# Minibinder design against a bacterial YCII-related domain-containing protein

Target sequence: MTRPTFLYVLRLAANLQQDSAWTDRERGLVGAHFQYLKAATEAGQVLLAGRTNEPLDKTFGLVIFEADDESAARRFMEGDPAVKAGVMLATLHPYAVALKR

Starting binder: GISFADLTEEQKEEIRRIIKENISEEFADYDFYFDPASPEEDAYNEIIEEAIAKFLASQGLDFSKLSTELQVEAYALFFKVARELRQ

Modelled complex:
Amino acid sequence: MTRPTFLYVLRLAANLQQDSAWTDRERGLVGAHFQYLKAATEAGQVLLAGRTNEPLDKTFGLVIFEADDESAARRFMEGDPAVKAGVMLATLHPYAVALKR
Amino acid sequence: GISFADLTEEQKEEIRRIIKENISEEFADYDFYFDPASPEEDAYNEIIEEAIAKFLASQGLDFSKLSTELQVEAYALFFKVARELRQ
């Protein structure tokens, strides 16, 4: 049985696209976001997670993951601490892994 | 459980010692402004995460099993302490 694949794309909230707006709390939320994805990767649910190496106003993240259906995928995306807190804005997309090493 | 608002002086000193140990060799002079998307910031964040996990293990706790709010508090505290120690 094969679970469908999804992608969510992350961008920093507009007010955090400048270094001067960051506090220890936002840094902590990004840390918890990393832990969320690390745990999901170790459990096999996340296939790949990463971000571009670009300035704060251009950088974006990608999370490619499996879920039973779109409803479950949305719950996973919305469970991300950075998304819940509004530090990052996310969009969810059904996805197909065409090629992989 | 743990309360990051009510740490003992012993716990605070342990946190400082763990952070100093974890960053002393690789990032001893890491004192310049980085773009959060840089590989150097990624490496620094991994070191801070390891320090958090070490401290919590010394307290009999598993970082991965803390609530999201406690994880946020741990990161915020450790980033703050690390920043202060580099001054």

All structures and binding effects described here come from prediction, and none from laboratory measurement.

## Binder loops and helix 3

If F63P is introduced into the binder, binding is predicted to weaken. Loop residue F63 rests against target Q35, whereas proline keeps no lasting contact, probably because its small ring cannot reach as far. The starting binder remains the reference, the best design so far.

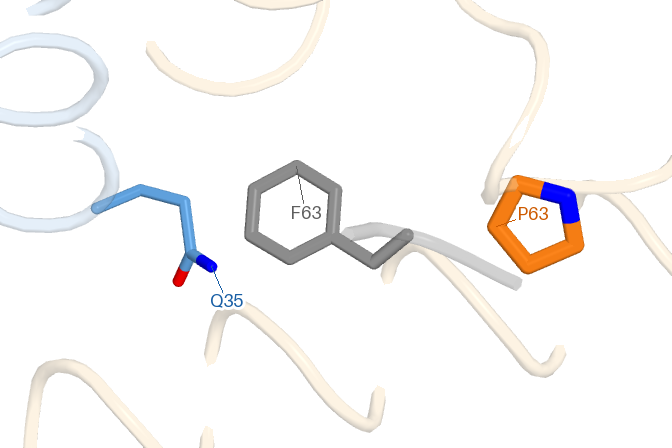
F63P near target Q35, with the old side chain in gray, the new one in orange and target residues in blue. Each close-up shows one of several predicted models, with close polar atoms joined by dashes; only those that persist from model to model count as bonds in the text.

When Y33K and V72Y are introduced, the modelled complex is much weaker. In the reference, loop residue Y33 touches target D19, and V72 in helix 3 sits on target G28 and L29. The mutant cannot be placed on the target with confidence. Tyrosine may be too bulky for the valine's site, but either mutation could be responsible.

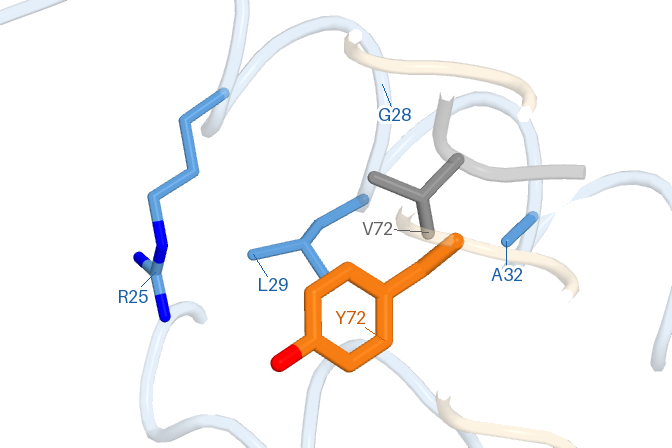
V72Y with target R25, G28, L29 and A32.

In terms of predicted binding, D35N with Y75S is a large step backward from the reference. Binder D35 only grazes target L56, but Y75 lies across target G28, G31, A32 and Q35, hydrogen bonding to Q35 and the G31 backbone. No reliable binding mode emerges for the mutant. Glycines leave a helix surface open for a broad ring to cover, so shrinking Y75 is the likelier cause.

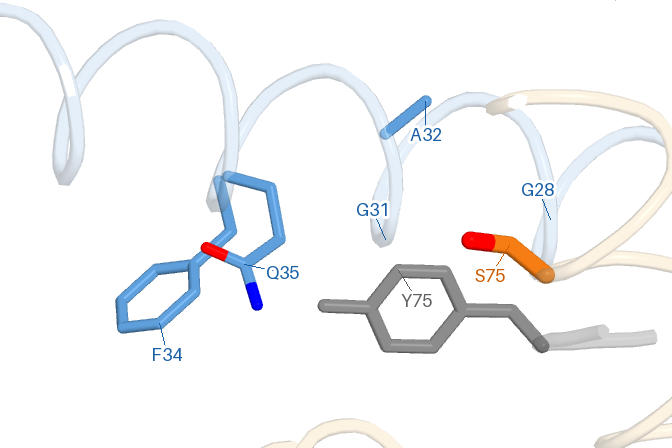
Y75S with target G28, G31, A32, F34 and Q35.

## Binder helix 2 and the polar contacts

With E41D and E49L in place, the binder is predicted to underperform the reference. Neither acid at position 41 holds a contact. Binder E49 packs against target F34, hydrogen bonds to Q35 and forms a salt bridge with K38, while leucine only touches Q35. New packing elsewhere, including binder E46 on target K38, apparently does not make up the difference.

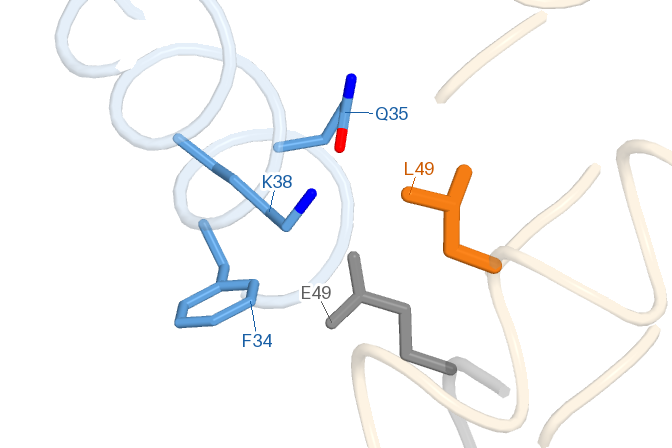
E49L with target F34, Q35 and K38.

Outcome of D42E with Y75I: the modelled complex is strongly destabilized. Binder D42 pairs with R51 on a target strand, and the longer glutamate loses that salt bridge despite carrying the same charge. Isoleucine at 75 still covers target G28, G31 and A32, but gives up Q35 and both hydrogen bonds. Either loss could account for the result.

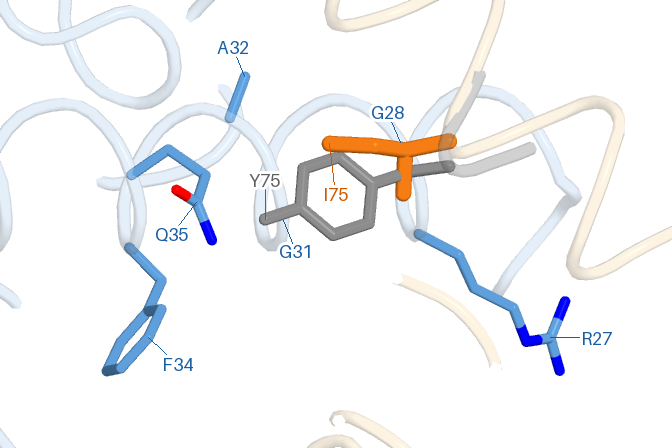
Y75I with target R27, G28, G31, A32, F34 and Q35.

Let's talk about D35N with E69H. The pair is predicted to hurt binding. Binder position 35 brushes target L56 both before and after. E69 in helix 3, however, forms a salt bridge with target R25, and histidine makes no stable contact in its place. Losing that charge pair is the more plausible explanation.

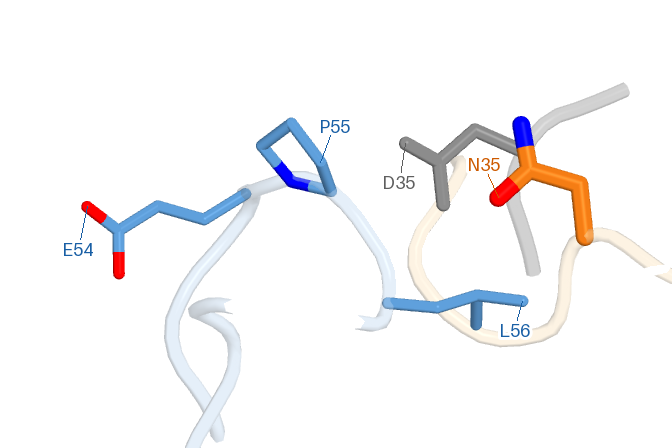
D35N with target E54, P55 and L56.

If N45L and K80R are introduced, binding is expected to improve. Binder N45 has no consistent partner, whereas leucine packs against target F34, a natural match between nonpolar side chains. Binder position 80 stays at the fringe of target D24. The binder's loop also gains contacts, with F32, F34 and P36 meeting target R27, L12 and T59 respectively. Both mutations carry forward into the new reference.

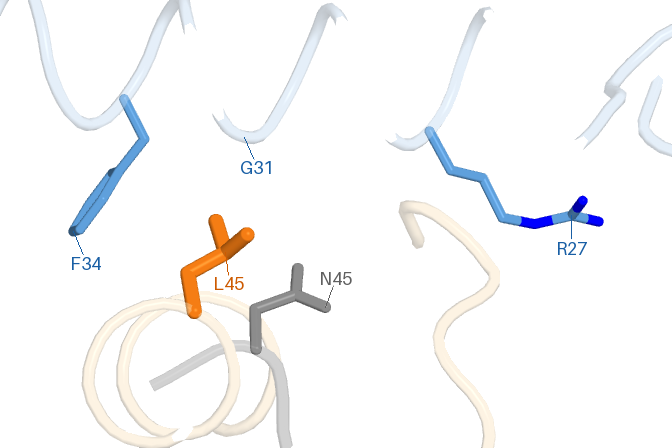
N45L with target R27, G31 and F34.

When L45S and E46Q are introduced, the predicted complex is far weaker. In this reference, binder L45 and E46 both lie against target F34, and E46 also packs and forms a salt bridge with target K38. Neither replacement keeps a contact, and binder F63 loses target Q35, although R80 settles onto target D24. Removing nonpolar surface and charge together probably loosens this side of helix 2.

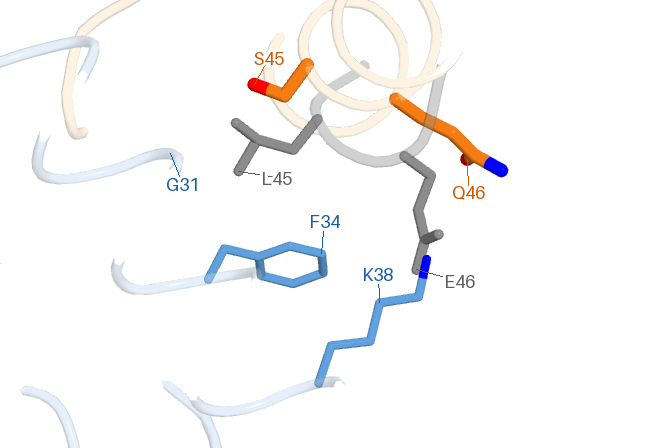
L45S and E46Q with target G31, F34 and K38.

In terms of computed binding, A37S with E46K is a step backward. Binder position 37 touches target N53 as either alanine or serine. Lysine at 46 loses the glutamate's contacts with target F34 and K38. The charge reversal is the likely cause, since it puts a positive side chain near the target's own lysine.

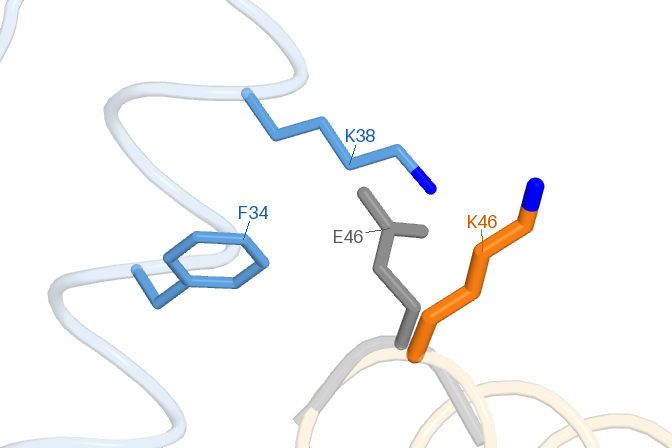
E46K with target F34 and K38.

## The target's helical face

With V72L in place, the binder is predicted to fall far short of the reference. Valine fits against target G28 and L29, while the leucine variant has no dependable position on the target. This single mutation adds just one carbon and moves the branch point outward, which suggests a site with strict demands on shape.

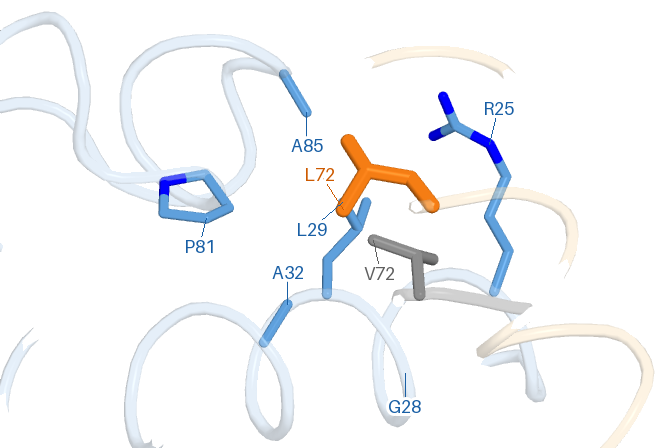
V72L with target R25, G28, L29, A32, P81 and A85.

Outcome of L45Q: the predicted complex is destabilized. Glutamine still reaches target F34, but binder F32 loses its backbone hydrogen bond to target R27 and its packing on V30, and binder A37 leaves target N53. This isolates a contribution from L45 and suggests that the target's ring is better served by a nonpolar partner.

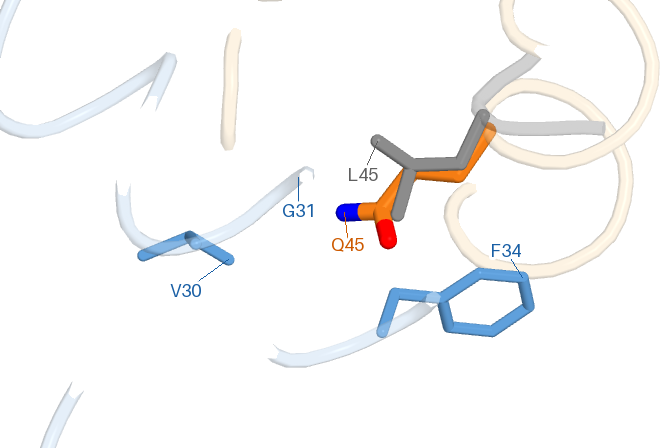
L45Q with target V30, G31 and F34.

Let's talk about V72I with A76I. Together they leave predicted binding about the same, and the reference stays. I72 keeps target G28 and L29, and I76 keeps target D24, though binder A37, Y75 and R83 lose contacts with target N53, G28 and D24 respectively. Isoleucine branches next to the backbone, as valine does, which may explain why position 72 accepts it when the leucine and tyrosine designs fare so poorly.

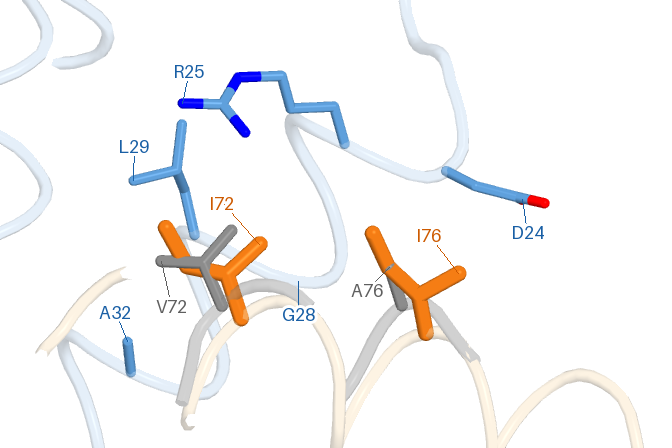
V72I and A76I with target D24, R25, G28, L29 and A32.

If E41D and Y75F are introduced, binding is expected to stay about the same, so neither is kept. Both acids at binder position 41 merely skim target R51. In this reference Y75 covers target G28, G31 and A32 without its earlier hydrogen bonds, and phenylalanine does likewise. Binder E49 gains a hydrogen bond to target Q35, while F32 loses its hold on target R27's backbone and V30. At position 75, the ring seems to matter more than the hydroxyl.

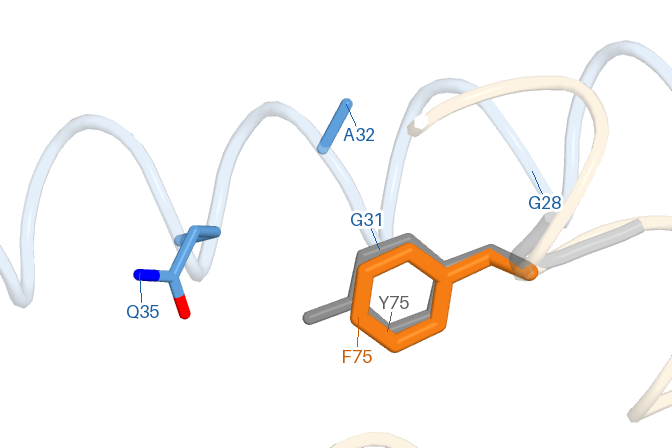
Y75F with target G28, G31, A32 and Q35.

## Loop contacts and the interface edges

When F34V and F63T are introduced, the modelled complex is much weaker. The binder's F34 nestles among target L12, W22, V30 and L56, and its F63 meets target Q35. Neither smaller residue keeps these contacts. The binder shifts, F32 leaves target R27, and P36 loses its backbone hydrogen bond to target R51. Binder F34 looks like a hydrophobic anchor, though its share of the loss is not isolated.

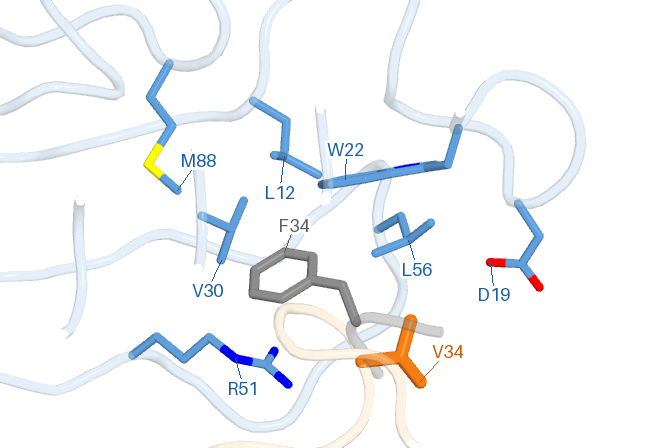
F34V with target L12, D19, W22, V30, R51, L56 and M88.

In terms of predicted binding, F63L is an improvement and becomes the reference. Leucine keeps the contact with target Q35 that proline and threonine lack. Binder Y33 and R80 gain packing on target D19 and D24, while A37 leaves target N53 and E46 loses its salt bridge to target K38. These exchanges do not clearly explain why leucine beats phenylalanine.

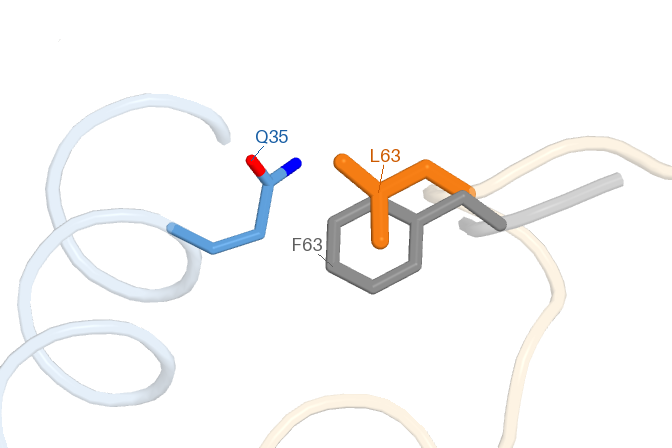
F63L beside target Q35.

With Y33F and R83P in place, the binder is predicted to underperform the reference by a wide margin. Binder position 33 retains its contact with target D19. Proline removes R83's salt bridge to target D24, along with a like-charge approach to target R27, and may also distort helix 3. That makes R83P the likelier cause, and the return of binder E46's salt bridge to target K38 does not offset the loss.

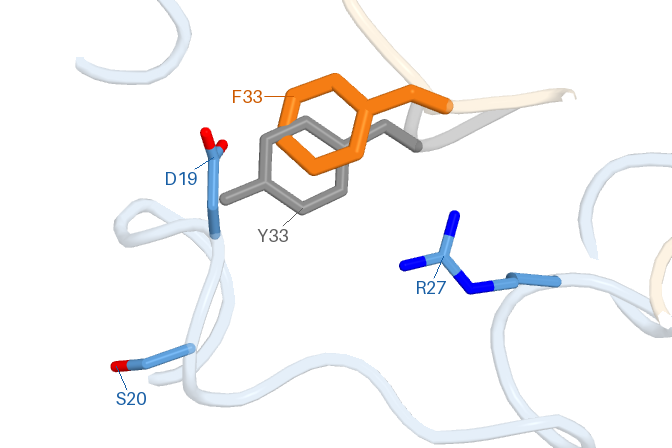
Y33F with target D19, S20 and R27.

Outcome of E41F with E49S: the modelled complex is stabilized, and both mutations are kept. Where binder E41 hardly reaches target R51, phenylalanine packs against both V30 and R51. Serine at 49 gives up the salt bridge to target K38 and only grazes target F34, but binder E46 now pairs with that lysine. Binder F34 and P36 gain target R27 and W22, while F32 and Y33 lose target R27 and D19. The new ring plausibly drives the gain, though neither mutation is tested alone.

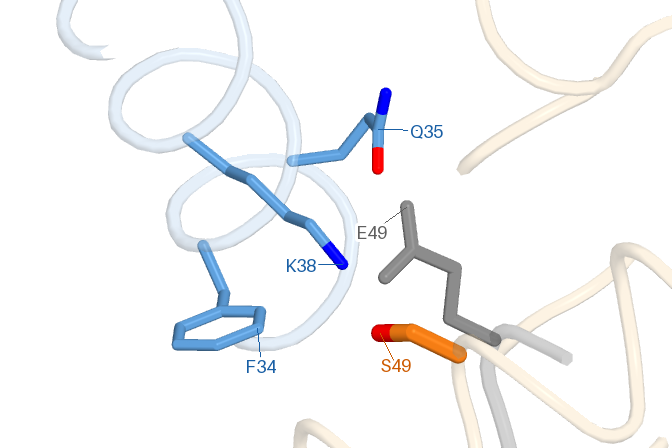
E49S with target F34, Q35 and K38.

## What the target wants from a binder

The best design carries E41F, N45L, E49S, F63L and K80R. It is predicted to bind far better than the starting binder, with a confidently modelled interface.

Final binder: GISFADLTEEQKEEIRRIIKENISEEFADYDFYFDPASPEFDAYLEIISEAIAKFLASQGLDLSKLSTELQVEAYALFFRVARELRQ

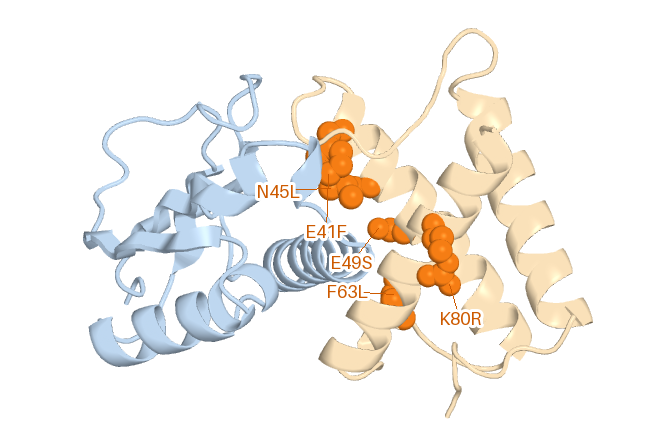
The final complex, with the target in pale blue, the binder in pale orange and side chains that differ from the start as orange spheres.

The predictions favor nonpolar cover along the target's helical face. Binder position 75 suits an aromatic ring over target G28, G31 and A32, with F79 alongside on target R27 and G31. Position 72 suits valine or isoleucine against target G28 and L29. Leucine is preferred at binder 45, on target F34, and at 63, on target Q35. Phenylalanines at binder 34 and 41 meet at target V30 and reach target W22 and R51 respectively.

Around this core, the favored design matches the target's charges. Binder D42 pairs with target R51, which also hydrogen bonds to the backbone of binder P36 and S38. Binder E46 pairs with target K38, E69 with target R25, and R83 with target D24. The acid at binder 49 appears dispensable alongside F41 and E46.

The predictions argue against leucine at binder 72, polar residues at 45 and proline at 63. Less directly, since they are seen only in paired mutations, the changes to avoid are tyrosine at 72, losing the ring at 34 or 75, lengthening D42, removing the negative charge at 46 or 69, and placing proline at 83.